Researcher: The target is mitochondrial alpha-ketoglutarate-dependent dioxygenase alkB homolog 7.

Target sequence: MAGGGQVVLRTVSQQGWVRGSGAAVLSRLQDAAVVRPGFLSAAEEETLSRELEPELRRRRYEYDHWDAAIHGFRETEKSRWSEASRAILRRVQAAAFGPGQTLLSSVHVLDLEPQGYIKPHVDSIKFCGSTIAGLSLLSPSVMRLVHTQEPGEWLELLLEPGSLYILRGSARYDFSHEILRDEESFFGERRIPRGRRISVICRSLPEGMGPGEPGQPPPAC

Starting minibinder: MIELLKEALKYLDIDPDLSPDEIREKLDQIEEELDKIDAKSKEEKKKVYKIRRYITIARAILDQMEQ

Modelled complex:
């Protein structure tokens, strides 16, 4: 064993849930792209699933999202929750959002069928602030982050059921994120078979309009 | 914050001079109507999405202002 190949930039996180293209991006994003496995107890998973299932079952799976990013999905935006679920969501707020951040009043609930997936995207800066935090339910999946300007910089996040993931700062703005389809669902070389997945996604209030509408002056911020 | 709230209320066709409680009632009414809509075209779905974004933003700002 020559050892000269030891500088392969493929590293495995000591926590076992985050991988990256190299030590530099892993270090730079360690507080920006976070996975907390086992964040939910089994009882908390059951509480959320039981509350969400009747609403989701009334909907059909769709394959042509209007922005083309989500396939094999059904979704709802939910603002009213049982007290048991509100307690869980307060735990998410405390874990993922700072004291100066306000959460959007509606929580996005997304149900992916086993063949469903989310293409690489960056959430709208007009409608979502600096922090996205999501709970994963039912089955494991892999979220892949790729830097929008440097495609060689990437992370993989292993999202087991009961996990909380957090995307903030550079991870939220400078990296696209996606949920891998079953055919591509690997965490490194480990196969992660897709099943039905429910995610419960909290987002912070936007801080302002991004640049980019031609012919409009920027906001006076 | 105030400017984003004004933008949301303008898009939703809600009088910004209403009291916060009256604005919340209007937001609730719009959301109830949205829940009844079975949007089928891409354009309808995009419009429903945008309305929901402005509702969730407006509520969050109103909640923050009540401190």
């Amino acid at each position: 064993m020559a050892g000269g190949g030891q500088v392969v930039l493929r590293t495995v996180s000591q926590q076992g849930w985050v991988r990256g293209s190299g030590a530099a991006v892993l270090s730079r994003l360690q507080d920006a792209a976070v996975v907390r496995p086992g964040f939910l107890s089994a009882a908390e998973e059951e509480t959320l699933s039981r509350e969400l299932e009747p609403e989701l079952r009334r909907r059909r799976y769709e394959y042509d999202h209007w922005d083309a990013a989500i396939h094999g999905f059904r979704e709802t935006e939910k603002s009213r929750w049982s007290e048991a679920s509100r307690a869980i969501l307060r735990r998410v707020q405390a874990a993922a959002f700072g004291p100066g951040q306000t959460l959007l009043s509606s929580v996005h609930v997304l149900d992916l069928e086993p063949q469903g997936y989310i293409k690489p995207h960056v959430d709208s800066i007009k409608f979502c602030g600096s922090t996205i935090a999501g709970l994963s339910l039912l089955s494991p999946s892999v979220m892949r982050l790729v830097h929008t300007q440097e495609p060689g910089e990437w992370l993989e996040l292993l999202l087991e059921p009961g996990s909380l993931y957090i995307l903030r700062g550079s991870a939220r703005y400078d990296f696209s994120h996606e949920i891998l389809r079953d055919e591509e669902s690997f965490f490194g070389e480990r196969r992660i078979p897709r099943g039905r997945r429910i995610s419960v996604i909290c987002r912070s209030l936007p801080e302002g309009m991004g640049p980019g509408e031609p012919g409009q002056p920027p906001p006076a911020c | 914050m105030i400017e984003l709230l004004k933008e949301a209320l303008k898009y939703l066709d809600i009088d910004p001079d209403l009291s916060p409680d009256e604005i919340r009632e209007k937001l609730d009414q719009i959301e109830e109507e949205l829940d009844k809509i079975d949007a089928k075209s891409k354009e309808e779905k995009k419009k429903v999405y945008k309305i929901r974004r402005y509702i969730t933003i407006a509520r969050a700002i109103l909640d923050q202002m009540e401190q």

Modeller: All structures and outcomes here are computed rather than measured, with binding judged from how the predicted interfaces score.

Researcher: Leu4, in the binder's first helix, rests against the target's Pro206. What does Leu4 to Pro do?

Modeller: It is predicted to weaken binding, so Leu4 stays. Proline makes no steady contact with the target. It probably fails to reach Pro206, and it may also disturb the helix.

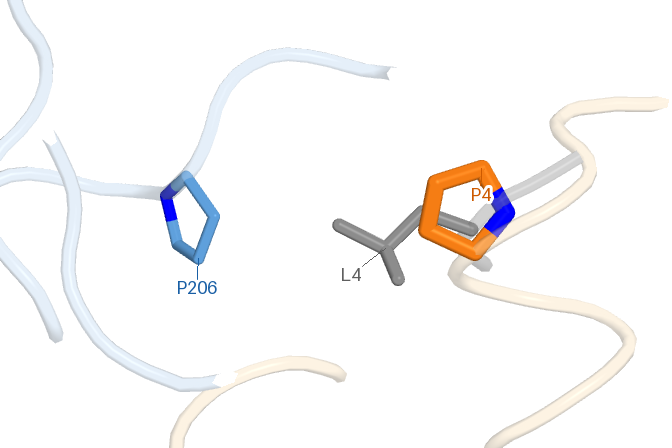
Leu4 to Pro beside Pro206, with the old side chain gray, the new one orange and target residues blue. Only one of the repeated predictions is pictured each time, with dashes for its possible hydrogen bonds; the text goes by what most predictions agree on, which may be fewer bonds.

Researcher: The binder's Met1, in the loop before that helix, lies against the target's Leu205. What about Met1 to Val?

Modeller: The change is predicted to be neutral and is not kept. Valine only grazes Leu205, which suggests that this terminal contact contributes little.

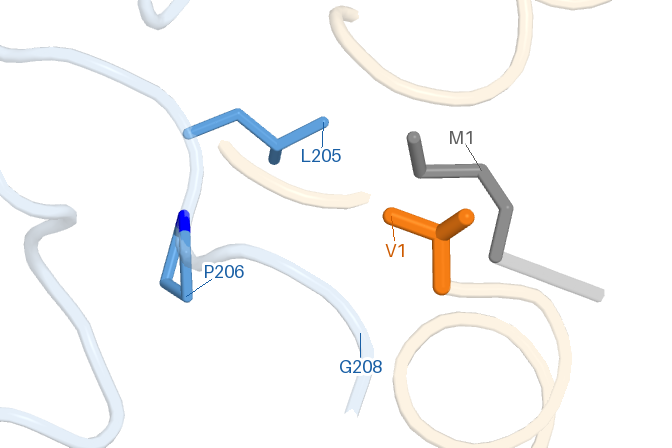
Met1 to Val near the target's Leu205, Pro206 and Gly208.

Researcher: In the binder's third helix, Lys45 forms a salt bridge with the target's Glu62 and touches Trp66. How does Lys45 to Leu fare?

Modeller: It ranks far lower, and Lys45 remains. No reliable bound arrangement emerges, so there are no new contacts to read. Leucine can neither pair with a charge nor donate a side-chain hydrogen bond, a likely handicap beside this acidic stretch.

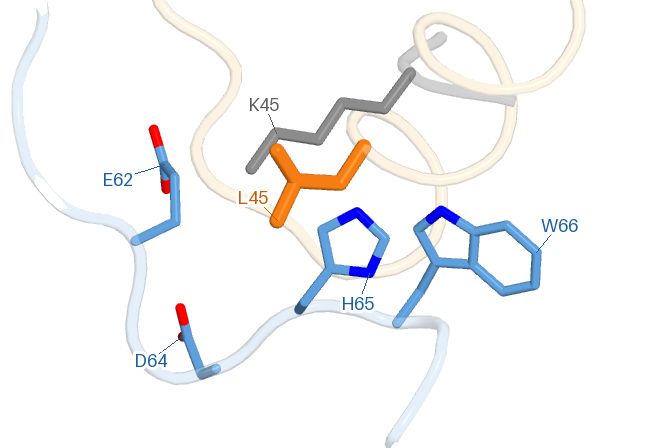
Lys45 to Leu with the target's Glu62, Asp64, His65 and Trp66.

Researcher: Further along that helix, Arg59 leans on the target's Ser105. And Arg59 to Leu?

Modeller: The ranking hardly moves, and Arg59 is retained. Leucine just brushes Ser105, so neither arginine's reach nor its charge appears essential.

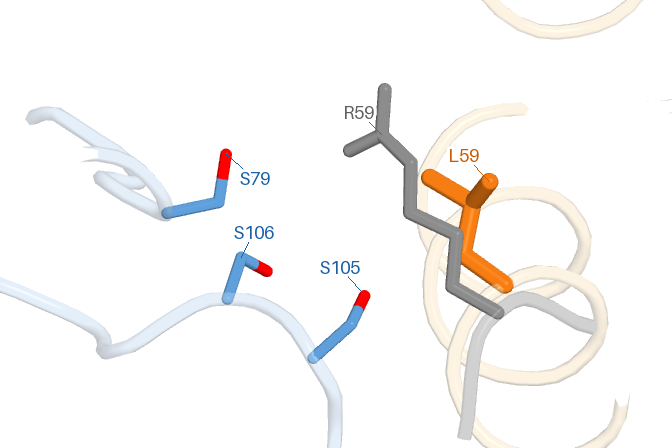
Arg59 to Leu near the target's Ser79, Ser105 and Ser106.

Researcher: Tyr49, also in the third helix, contacts the target's Trp66 and Phe127. What happens with Tyr49 to Phe?

Modeller: It is predicted to be strongly deleterious and is dropped. The complex can no longer be modelled with confidence. Only a hydroxyl is removed, so that group may matter, but tyrosine's contacts show no hydrogen bond to explain so large an effect.

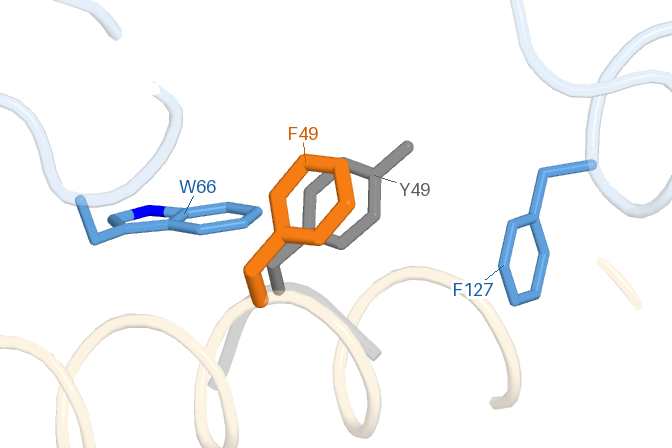
Tyr49 to Phe with the target's Trp66 and Phe127.

Researcher: The binder's Ala60, in the same helix, only skims the target's Leu205 and the loop from Thr102 to Ser105. What comes of Ala60 to Ser?

Modeller: It is predicted to strengthen binding, and this variant becomes the best design so far. Serine sits against Leu104 and hydrogen-bonds to Ser105, including its backbone, while the binder's Thr56 gives up backbone-mediated bonds to that residue. A small hydroxyl-bearing side chain seems well suited to the loop's exposed polar groups.

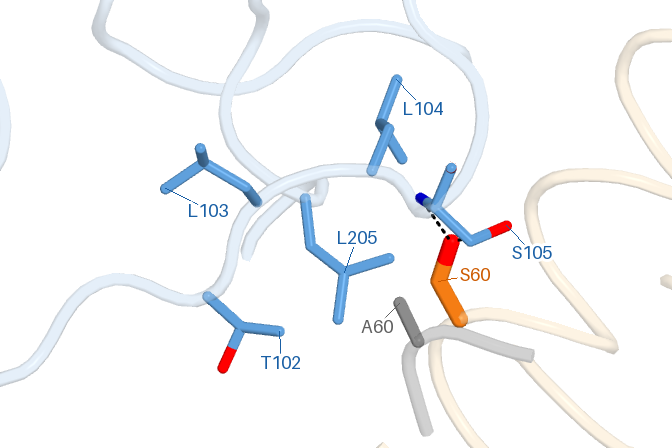
Ala60 to Ser beside the target's Thr102, Leu103, Leu104, Ser105 and Leu205.

Researcher: With Ser60 in place, what about Gln64 to Val? That glutamine, late in the third helix, touches and hydrogen-bonds to the target's Thr102.

Modeller: The two are level by the score, so Gln64 stays. Valine keeps the contact with Thr102 without the hydrogen bond, which therefore looks dispensable.

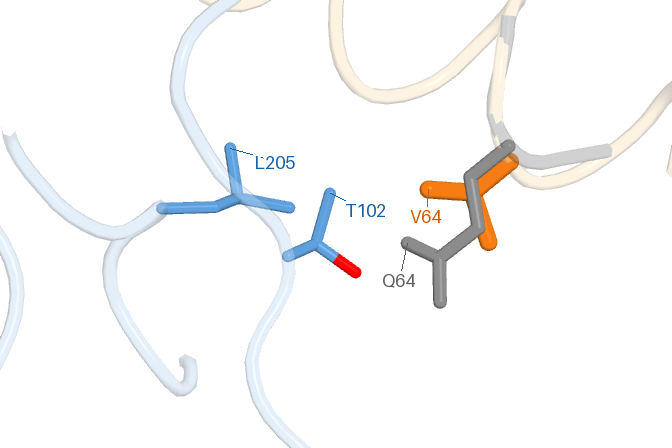
Gln64 to Val near the target's Thr102 and Leu205.

Researcher: The next variant combines Lys42 to Arg with Lys50 to Asp, both in the third helix. These lysines touch the target's Trp66 and Phe127, respectively.

Modeller: The pair ranks higher, and both changes are carried forward. Arg42 stays against Trp66 and adds a hydrogen bond to its backbone, while Asp50 still touches Phe127. The binder's Glu7 loses its salt bridge with the target's Lys126. The added bond or the charge reversal could be helping, but this variant cannot separate them.

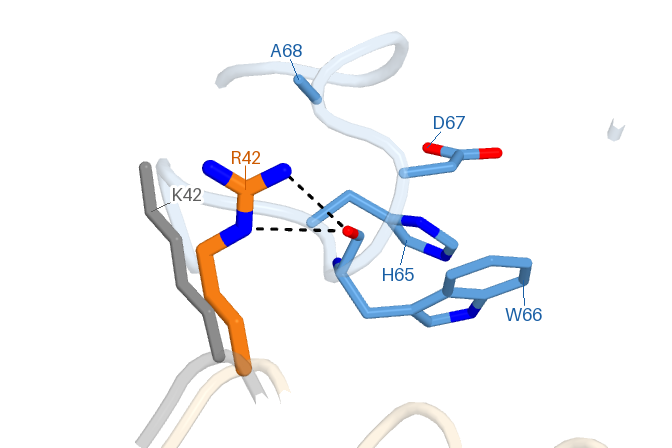
Lys42 to Arg with the target's His65, Trp66, Asp67 and Ala68.

Researcher: In that design, Tyr49 still lies against the target's Trp66 and Phe127. How does Tyr49 to His compare?

Modeller: It is inferior by the score and is set aside. Histidine touches Trp66 and hydrogen-bonds to it, but loses Phe127. The smaller ring apparently cannot span both. Given the phenylalanine result, this position may need both a large ring and a polar tip.

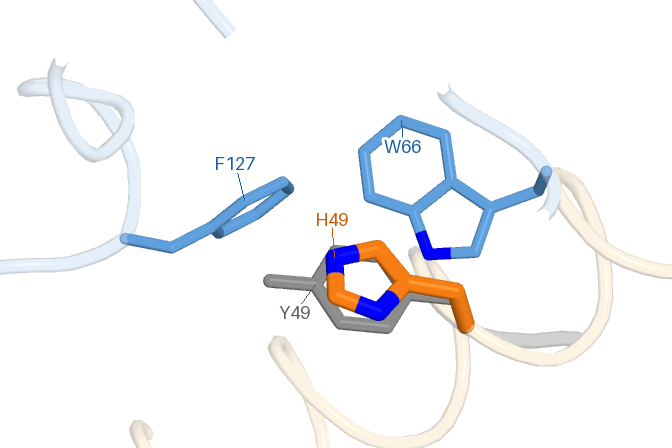
Tyr49 to His with the target's Trp66 and Phe127.

Researcher: The binder's Thr56, in the third helix, now rests on the target's Leu104 and Ser106. What does Thr56 to Ile bring?

Modeller: It is predicted to be beneficial, giving a new best design so far. Isoleucine keeps both contacts and reaches Glu77 on a target strand, against which the binder's Arg53 now also packs. With Ser60 supplying hydrogen bonds to the loop, a larger nonpolar side chain probably fills this space better.

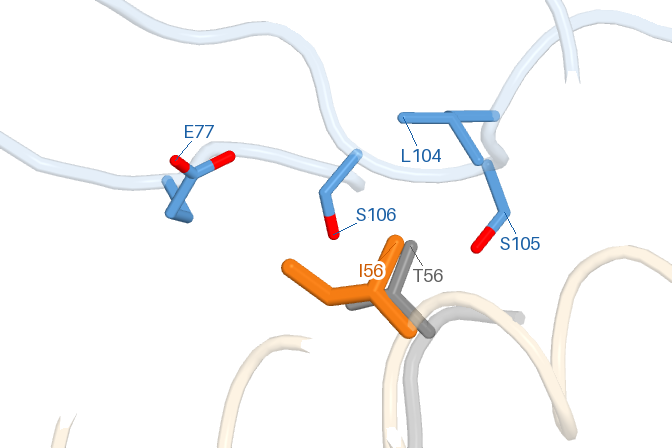
Thr56 to Ile among the target's Glu77, Leu104, Ser105 and Ser106.

Researcher: What about Leu4 to Ile together with Ile57 to Phe? Leu4 contacts the target's Leu205 and Pro206, and Ile57, in the third helix, contacts Phe127 and Pro206.

Modeller: Together they are predicted to weaken binding greatly, and neither is kept. Ile4 loses both partners and merely grazes Met209. Phe57 holds the old contacts and adds Leu104, Lys126 and Leu205, while the binder's Asp50 leaves Phe127. The ring may crowd the site, or the loss at position 4 may be costly; neither can be blamed alone.

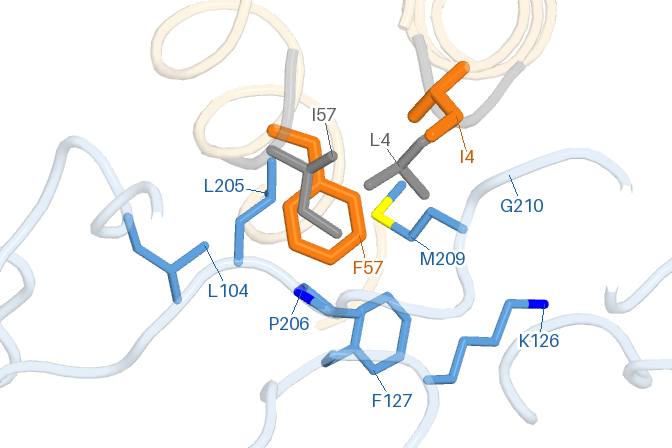
Ile57 to Phe and Leu4 to Ile, with the target's Leu104, Lys126, Phe127, Leu205, Pro206 and Met209.

Researcher: And Ile57 to Val alone, starting from those same contacts with Phe127 and Pro206?

Modeller: That ranks lower, so Ile57 stays. Valine retains Phe127 but loses Pro206. The binder's Tyr49 and Asp50 also part from Phe127, and Leu4 from Leu205. Isoleucine's extra carbon likely helps seat this whole nonpolar cluster.

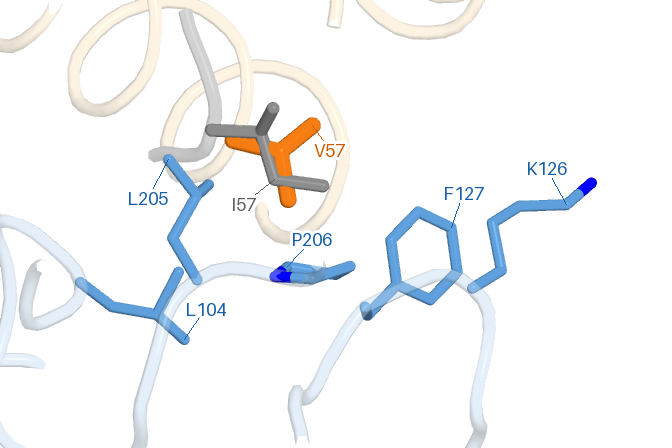
Ile57 to Val with the target's Leu104, Lys126, Phe127, Leu205 and Pro206.

Researcher: By now the binder's Arg59 makes only glancing contact with the target's Ser105. What of Arg59 to Lys?

Modeller: It is predicted to be neutral and is not adopted. Lysine's contact is equally faint. As with leucine, the position seems too peripheral to matter much.

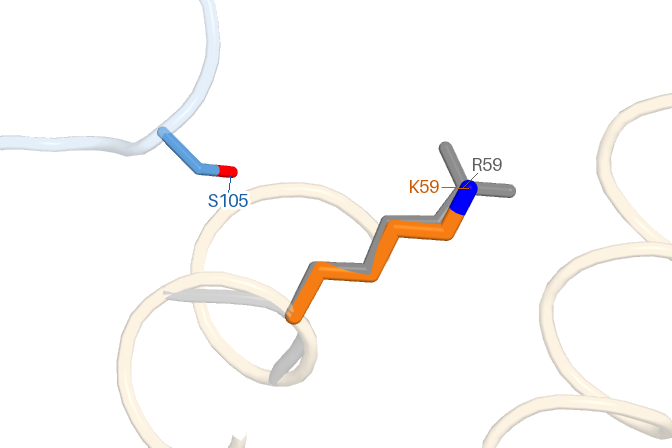
Arg59 to Lys near the target's Ser105.

Researcher: How does Tyr49 to Val fare, with the tyrosine still spanning the target's Trp66 and Phe127?

Modeller: The change is predicted to be deleterious, and tyrosine remains. Valine touches only Trp66. The binder's Asp50 loses Phe127, and Arg53 trades its salt bridge with the target's Glu77 for contact with Trp66. Tyrosine may therefore help position its neighbours too.

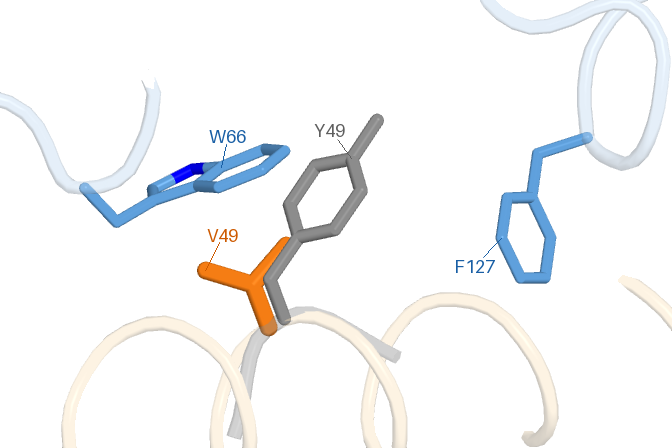
Tyr49 to Val with the target's Trp66 and Phe127.

Researcher: The binder's Arg42 now forms a salt bridge with the target's Asp64 and lies against Trp66. What about Arg42 to Lys?

Modeller: It ranks about the same, and Arg42 is retained. Lysine keeps Trp66 without the salt bridge. This suggests that the earlier paired gain owed more to Asp50, although its contact with Phe127 does not explain why.

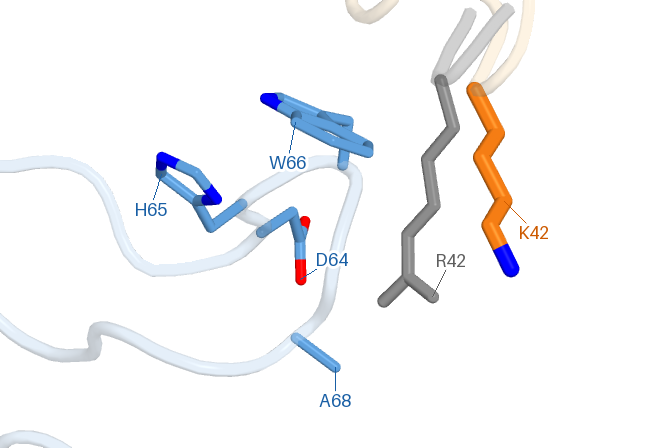
Arg42 to Lys with the target's Asp64, His65, Trp66 and Ala68.

Researcher: Which design is best overall?

Modeller: The one carrying Lys42 to Arg, Lys50 to Asp, Thr56 to Ile and Ala60 to Ser. It ranks far higher than the start, with a confidently predicted interface.

Final sequence: MIELLKEALKYLDIDPDLSPDEIREKLDQIEEELDKIDAKSREEKKKVYDIRRYIIIARSILDQMEQ

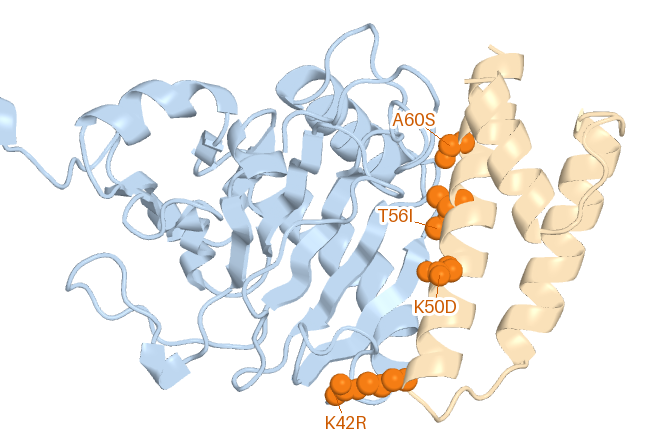
The final complex, with the target pale blue, the binder pale orange and side chains that differ from the start as orange spheres.

Researcher: So what does this target want from a binder?

Modeller: The predictions favor a helix laid across mostly loop residues. Tyr49 spans the target's Trp66 and Phe127, Ile57 joins Phe127 to Pro206, and Leu4 from the first helix covers Leu205 and Pro206. Position 56 prefers nonpolar bulk against Leu104, and position 60 a small hydroxyl for Ser105.

They also favor Lys45 beside the acidic stretch at Glu62 and Asp64, and probably aspartate at 50. Arg53 pairs with the target's Glu77 and Tyr54 hydrogen-bonds to Lys126, though neither was varied. Binder positions 1, 42, 59 and 64 tolerate the substitutions tried.

The predictions argue against proline at 4, leucine at 45, valine at 57, the combination of Ile4 with Phe57, and replacing Tyr49, even with phenylalanine.